The binder covers a surface of a DUF2288 domain-containing protein from Pseudomonadota where helices and loops meet a stretch of β-strand. Leucine, valine, alanine and phenylalanine side chains form a hydrophobic patch there, bordered by charged residues and exposed backbone.

Target sequence: MSEAQSPSPLYLKLLAETAQIGWSELERFFARGVLLKVARDLDLVSVAESVASDDTKQVAKWLAAGLLERVQAETATDFAARDPELWAVVVSPWVCVQERSGAPS

Starting design, a 77-residue helical minibinder: SSIFEKYRDKFAEAFKRNDIDEMERVKDELEEEIKKMEKKAKKSGKDDEEEEDEIELLKLFLKLFKNYIDRYRKARS

Folding the sequences together gives this model.
Amino acid sequence: MSEAQSPSPLYLKLLAETAQIGWSELERFFARGVLLKVARDLDLVSVAESVASDDTKQVAKWLAAGLLERVQAETATDFAARDPELWAVVVSPWVCVQERSGAPS
Amino acid sequence: SSIFEKYRDKFAEAFKRNDIDEMERVKDELEEEIKKMEKKAKKSGKDDEEEEDEIELLKLFLKLFKNYIDRYRKARS
């Protein structure tokens, strides 16, 4: 947590386009295989930045740890049933999504 | 640069200045661009799945901007 590192220009751009969205708007991207689930403990915008920058080392670490994964059918069914609070950001061709705990900041 | 980069940059600049009216104008501009792309795709590319996929992704991109602006207005009202 380095306060000496200000957010990158790309981070700030992605932050400004990260927003809450319903599962009904995301379902078609799950069907296309481009919807990536981001673990609750990660910063969604940081993950999107790494994906956008093709930071394959960092992305591989998250994939190996199960902290980033393509949304699976079980997760899609759960999201459809519960309609939880989801936040998303587009990093073409990917869509990164994260469930929030229902505690907006 | 891509259409995603173009509009991301425009929106970020408006966001940096807290210019919600400009955020709205950028959103409207993107919406119009998507409509033009849809019309062009219908006329020329029956089998262009990549363009159709890009248009669908741009529509989500637009929706996120709309939701962001709506939240921004509520937080400041």
């Amino acid at each position: 947590m380095s306060e000496a590192q200000s957010p990158s220009p790309l981070y700030l751009k992605l932050l400004a386009e990260t927003a809450q969205i319903g599962w009904s708007e995301l379902e078609r991207f799950f069907a296309r295989g481009v919807l990536l689930k981001v673990a609750r403990d990660l910063d969604l915008v940081s993950v999107a930045e790494s994906v956008a920058s093709d930071d394959t080392k960092q992305v591989a670490k998250w994939l190996a740890a199960g902290l980033l994964e393509r949304v699976q059918a079980e997760t899609a069914t759960d999201f459809a049933a519960r309609d939880p609070e989801l936040w998303a950001v587009v990093v073409s061709p990917w869509v990164c999504v994260q469930e929030r705990s229902g505690a907006p900041s | 640069s891509s259409i995603f980069e173009k509009y991301r940059d425009k929106f970020a600049e408006a966001f940096k200045r807290n210019d919600i009216d400009e955020m709205e104008r950028v959103k409207d501009e993107l919406e119009e661009e998507i409509k033009k792309m849809e019309k062009k795709a219908k006329k020329s590319g029956k089998d262009d799945e990549e363009e159709e996929d890009e248009i669908e992704l741009l529509k989500l991109f637009l929706k996120l901007f709309k939701n962001y602006i709506d939240r921004y207005r509520k937080a400041r009202s």

All structures and binding effects described here are computed predictions, and none is an experimental measurement.

The binder's helix 3 lies across the patch, with L57, L60 and L64 facing it, while helix 1 runs past target residues K13, A16 and E17. Each design is made from, and compared with, the best design so far. Mutations always refer to the binder.

## Design 1: L60E/K63H/L64F/F65M

L60E/K63H/L64F/F65M is expected to be a much weaker binder, and it has no reliable bound pose. Among the helix 3 residues replaced, L60 lies against target L26, F29, V90 and V95, and L64 against target A19, I21, A88 and V89. Burying a glutamate among nonpolar groups is usually costly, although this design cannot separate that effect from the other three. The starting design stays.

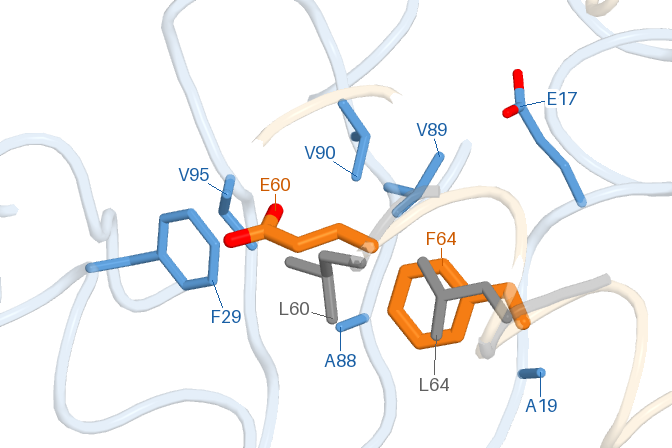
L64F and L60E laid onto the earlier pose near target A19, F29, A88 and V90, with old side chains gray, new ones orange and target residues blue. Throughout, dashed lines are the polar contacts of just the one model drawn; the description keeps to bonds found in a majority of the models.

## Design 2: A12Y

A12Y is predicted to be beneficial. The alanine on helix 1 touches only target K13, whereas tyrosine also reaches target L12. Its ring probably adds buried surface against the leucine and the aliphatic stem of the lysine. This becomes the best design so far.

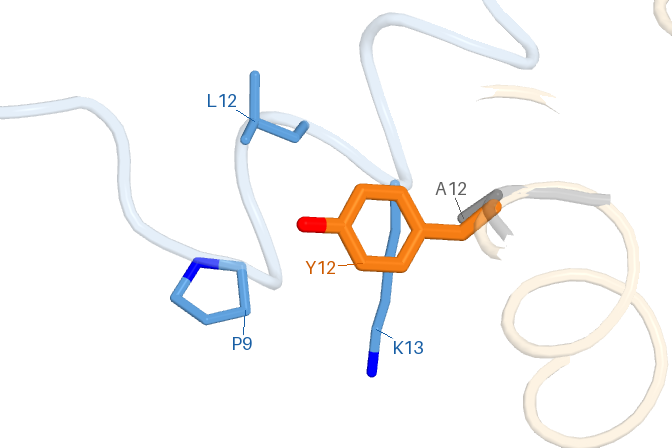
A12Y beside target P9, L12 and K13.

## Design 3: F4H

With F4H, the modelled interaction gets weaker. Near the start of helix 1, the phenylalanine rests on target V90 and S92. Histidine keeps V90 and hydrogen-bonds to target E17, but leaves S92. Binder R8 also loses target L14, and binder F61 loses V90. The new bond, and another from binder R71 to target Q20, apparently do not repay the looser packing. The mutation is dropped.

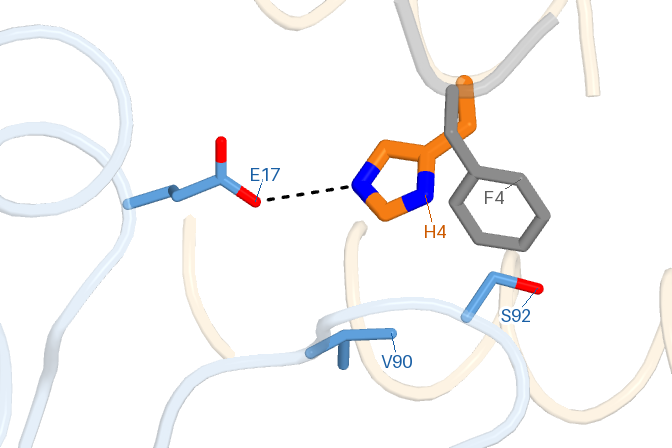
F4H with target E17, V90 and S92.

## Design 4: K40A

K40A is predicted to be neutral. The position is on helix 2, and neither lysine nor alanine makes a lasting contact with the target, so the interface has little to gain or lose. K40 is retained.

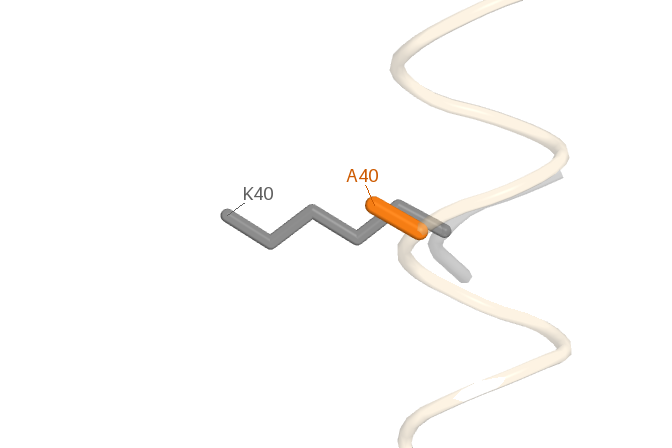
K40A, with no target residue near enough to draw.

## Design 5: D9A/L57K/L60I/R71M

D9A/L57K/L60I/R71M gives a large predicted loss and is discarded. No dependable complex emerges, so only the old contacts can be read. Binder D9 forms a salt bridge with target K13, R71 leans on target W87, and L57 and L60 share target F29 and V90. A charge at 57 and a β-branched side chain at 60 could each disturb the hydrophobic center, but neither is isolated here.

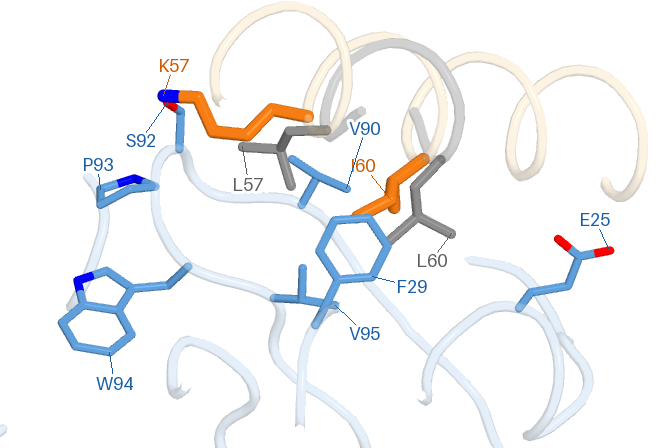
L60I and L57K laid onto the earlier pose near target F29, V90, P93 and V95.

## Design 6: F4P/Y12A/E56D/Y68K

F4P/Y12A/E56D/Y68K leaves the modelled interaction about the same. On helix 1, proline gives up target V90 and S92, and alanine gives up target L12. On helix 3, D56 preserves a salt bridge with target R32. Y68 touches only target A16, whereas lysine adds target A19 and hydrogen-bonds to the backbone of target L15 and T18. Gains on one helix may offset losses on the other. None of the four is carried forward.

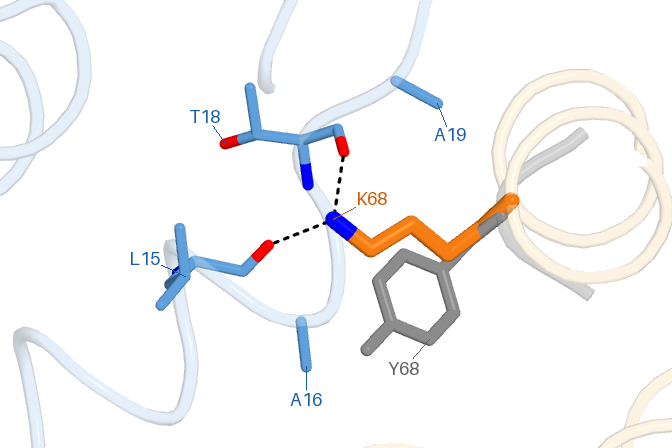
Y68K beside target L15, A16, T18 and A19.

## Design 7: L64Y

L64Y is far inferior by the score, and its placement on the target is uncertain. The leucine sits between loop residues A19 and I21 and strand residues A88 and V89 of the target. That recess probably cannot accommodate a larger, rigid ring ending in a hydroxyl. Leucine stays.

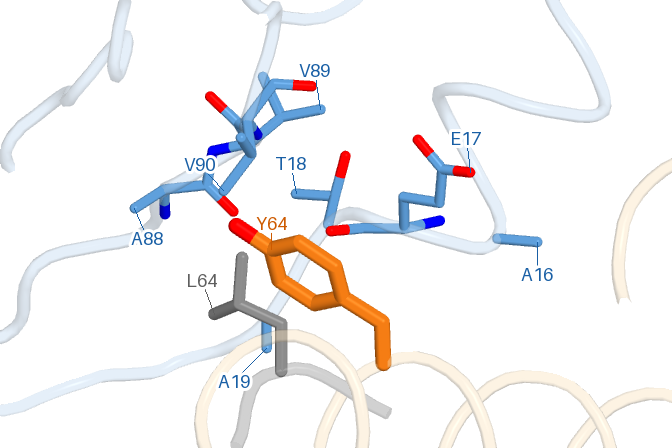
L64Y near target E17, A19, A88 and V89.

## Design 8: F4A/L57Q/Y68R/R71H

F4A/L57Q/Y68R/R71H is predicted to be deleterious. Alanine loses the contacts of binder F4. Q57 hydrogen-bonds to target S92 and the backbone of P93, but lacks the leucine's contact with target V90. R68 bonds to the backbone of target A16, and H71 remains against target W87. As a group, the mutations trade nonpolar cover of V90 for hydrogen bonds, seemingly a poor exchange, and they are not kept.

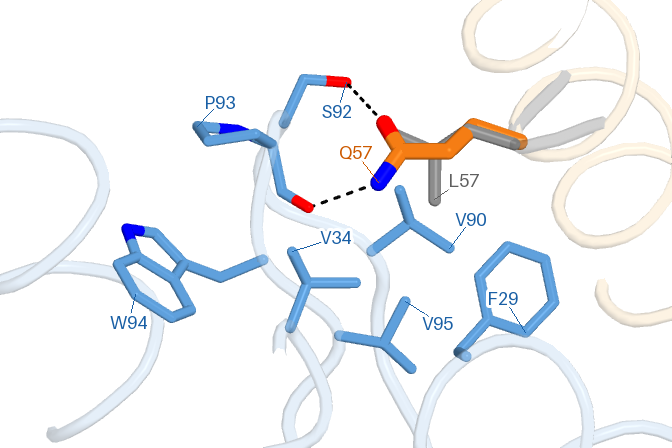
L57Q among target F29, V90, S92 and P93.

## Design 9: F4K/Y12D/L64V/Y68F

F4K/Y12D/L64V/Y68F is expected to be a far weaker binder, with no well-defined pose. Charged residues replace the helix 1 rings that cover target V90 and L12, and a shorter valine may underfill the recess at target A19 and A88. The phenylalanine at 68 only removes a hydroxyl. Individual effects cannot be distinguished, and the set is dropped.

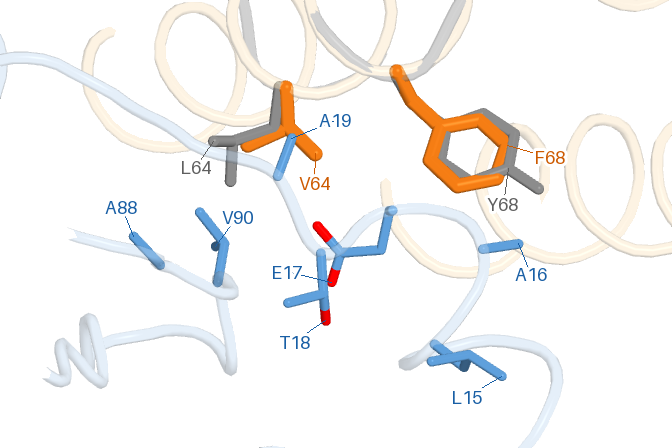
L64V and Y68F laid onto the earlier pose near target A16, A19 and A88.

## Design 10: L64M

L64M brings a large predicted loss, and the binder cannot be placed with confidence. Methionine is hydrophobic and close to leucine in volume, but it is unbranched and more flexible. The recess at target A19, I21, A88 and V89 therefore seems to select for shape as well as hydrophobicity. L64 is retained.

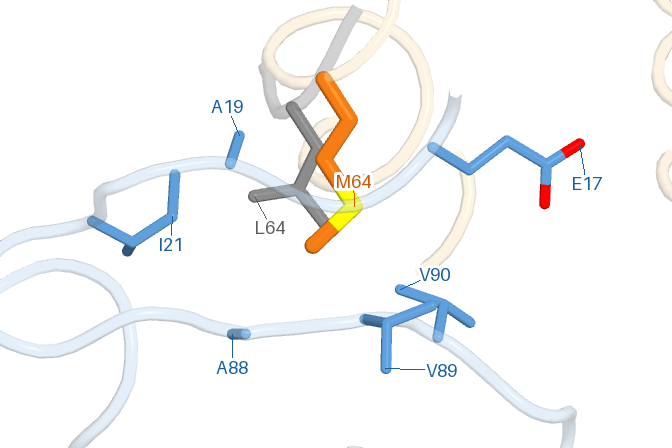
L64M near target A19, I21, A88 and V89.

## Design 11: R8N

R8N is predicted to be neutral. On helix 1, the arginine forms a salt bridge with target E17, bonds to the backbone of target V90 and touches target K13 and L14. Asparagine offers only a hydrogen bond to K13, and binder D9 loses its salt bridge to that lysine. Meanwhile, binder Y12 shifts from target L12 to P9 and L10, which may compensate. Arginine stays.

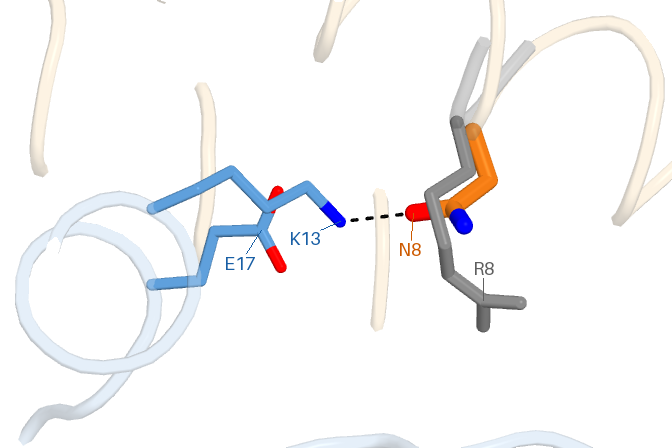
R8N with target K13 and E17, the old binder laid onto the new pose.

## Design 12: R71Y

R71Y is level with the best design so far by the score. The arginine, late in helix 3, lies against target W87, while tyrosine finds no consistent partner. This peripheral contact appears to contribute little. The mutation is not adopted.

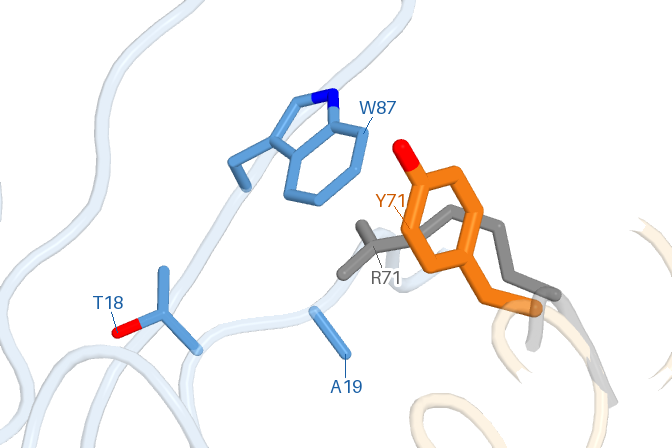
R71Y near target T18, A19 and W87.

## Design 13: F4R

With F4R, the modelled interaction gets much weaker. Arginine hydrogen-bonds to target S92 but does not cover target V90 as phenylalanine does. Binder L57 also loses V90 and S92, and binder R8 loses target L14. Since proline at 4 is tolerated in design 6, the cost may lie more in this disturbance of neighbors than in the missing ring. F4 stays.

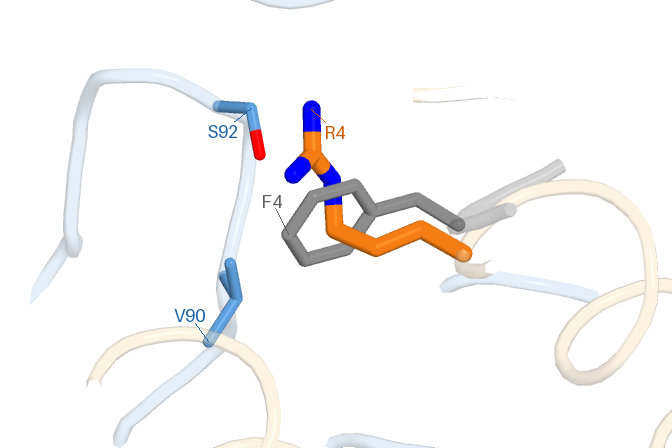
F4R beside target V90 and S92.

## Design 14: F61Q

F61Q yields a predicted gain. The phenylalanine on helix 3 presses against target E17 and V90, while glutamine only grazes them, and binder R8 loses its bond to the V90 backbone. These contacts do not explain the gain, though an amide may be a better neighbor for the E17 carboxylate than a nonpolar ring. The best design so far now carries A12Y/F61Q.

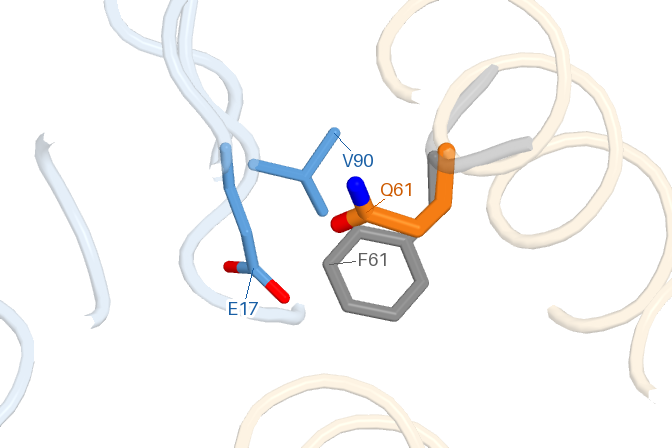
F61Q with target E17 and V90.

## Design 15: F4V/R8I/F15I/L57Y

F4V/R8I/F15I/L57Y is predicted to be strongly deleterious. Valine at 4 falls out of contact, I8 cannot form the salt bridge with target E17, and I15 still touches target A16. Y57 bonds to the backbone of target P93 but leaves S92. Binder F11, E56 and L64 lose target A16, F29 and V89, respectively, suggesting a poorer fit along both helices. The set is discarded.

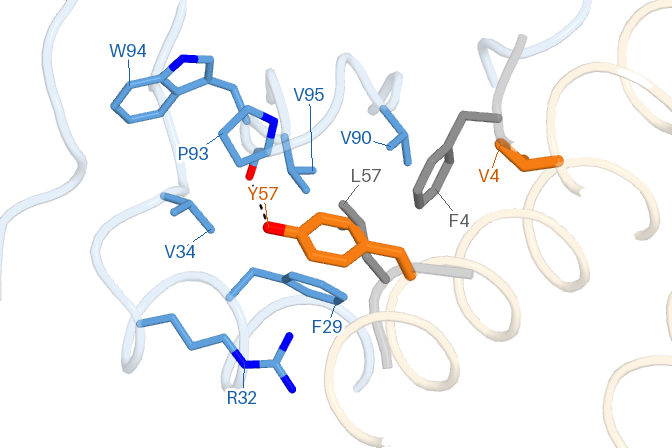
L57Y and F4V near target F29, V90, P93 and V95.

## Design 16: N67D

N67D causes a large predicted loss. The asparagine on helix 3 hydrogen-bonds to the backbone of target Q20. Aspartate makes only glancing contact with target A19 and Q20, and binder Y68 slips off target A16. Aspartate has nearly the same shape but no side-chain NH₂, so a missing donor and a charge beside the loop backbone are the likely causes. N67 is kept.

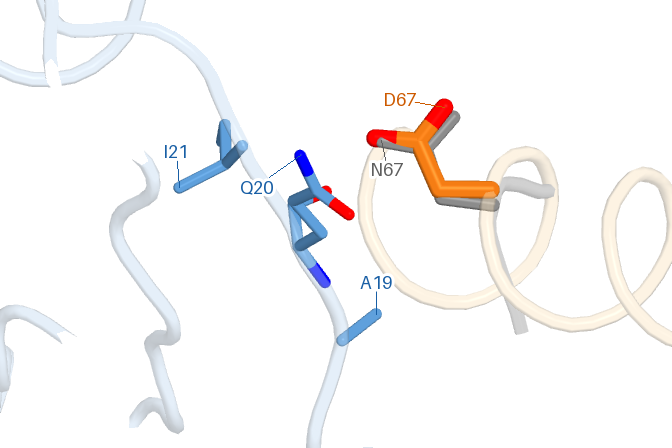
N67D beside target A19, Q20 and I21.

## Design 17: L64F

L64F, here on its own, is expected to be a much weaker binder. The ring keeps target A19, I21 and A88 and touches E17, but loses V89. Binder F4 and L57 both come away from target S92, and new contacts elsewhere, including a salt bridge from binder E49 to target R32, evidently do not compensate. As with tyrosine and methionine, a shape mismatch is the probable explanation. Leucine remains.

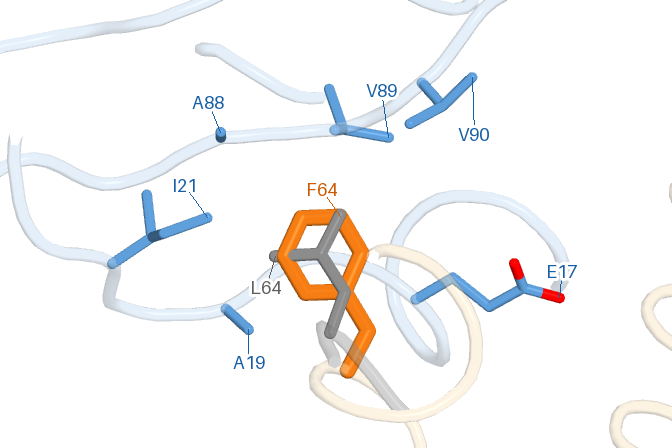
L64F among target E17, A19, I21, A88 and V89.

## Design 18: F4H/D53L/K63R/Y68K

F4H/D53L/K63R/Y68K is superior by the score. L53 exchanges a salt bridge with target R32 for nonpolar contact with R32 and V34. R63 stays against target I21 and adds a salt bridge with target E25. K68 bonds to the backbone of target L15 and T18, as in design 6, while H4 touches only target S92. On helix 1, R8 regains the target V90 backbone and Y12 reaches target A16.

F4H alone gives a predicted loss in design 3, so the helix 3 mutations are the likelier source of the gain, although none is isolated. All four are carried forward.

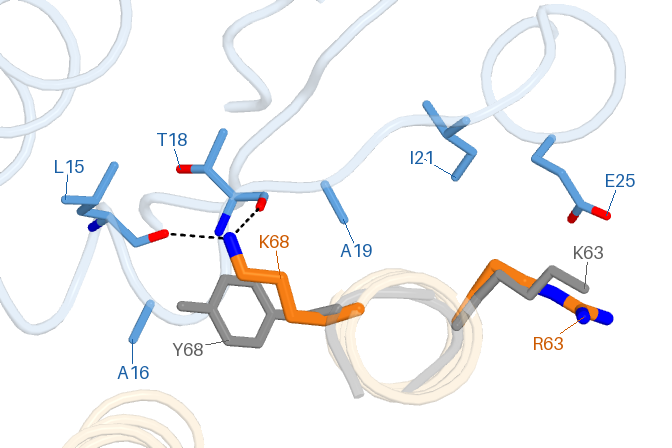
Y68K and K63R with target L15, T18, I21 and E25.

## Design 19: F11M/Y12L/L57F/L64R

With F11M/Y12L/L57F/L64R, the modelled interaction gets far weaker, and no trustworthy pose remains. Helix 1 loses the rings that cover target L12, K13, A16 and E17, and position 57 grows bulkier beside target F29. L64R puts a long, charged side chain in a recess that disfavors even methionine, making it a plausible but unproven cause. The mutations are dropped.

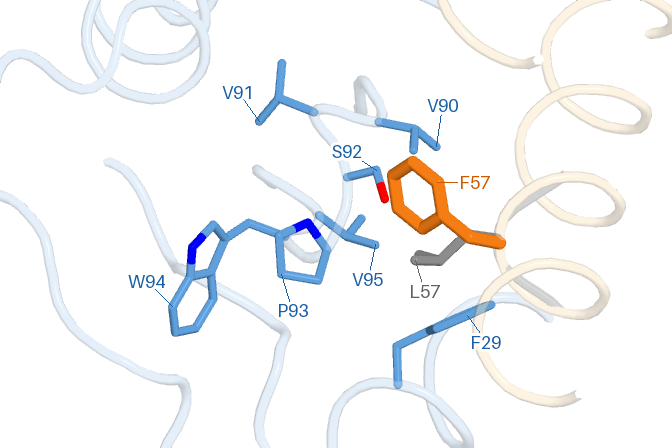
L57F laid onto the earlier pose near target F29, V90, S92 and P93.

## The resulting binder

Design 18 is the best overall and is expected to be a much stronger binder than the starting design. It carries F4H/A12Y/D53L/F61Q/K63R/Y68K. In its confidently modelled interface, binder Q61 hydrogen-bonds to target E17.

Final sequence: SSIHEKYRDKFYEAFKRNDIDEMERVKDELEEEIKKMEKKAKKSGKDDEEEELEIELLKLQLRLFKNKIDRYRKARS

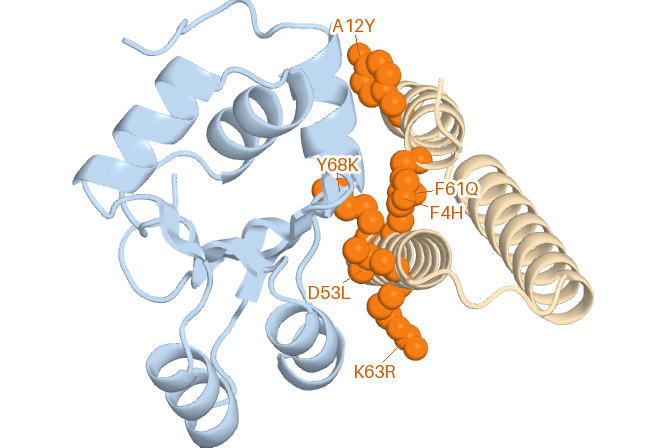
The final complex, with the target pale blue, the binder pale orange and side chains that differ from the start as orange spheres.

## What the target wants

The predictions favor a row of binder leucines at 57, 60 and 64 across target F29, V90 and the adjoining recess. The evidence is clearest at 64, where tyrosine, methionine and phenylalanine each give a large predicted loss. Positions 57 and 60 are changed only in combinations, all unfavorable.

Around this center, the predictions favor asparagine at binder position 67 for the target Q20 backbone, tyrosine at 12 against target L12 and K13, and glutamine at 61 beside target E17. Binder L53, R63 and K68 are supported as a group, supplying nonpolar contact at target V34, a positive charge for E25 and a donor for the L15 and T18 backbone. Binder positions 8, 40 and 71 tolerate the single mutations tried.

The changes to avoid are a differently shaped side chain at 64, aspartate at 67, arginine at 4 and, less certainly, charges within the leucine row. In these models, an extra hydrogen bond seldom repays a disturbed hydrophobic fit.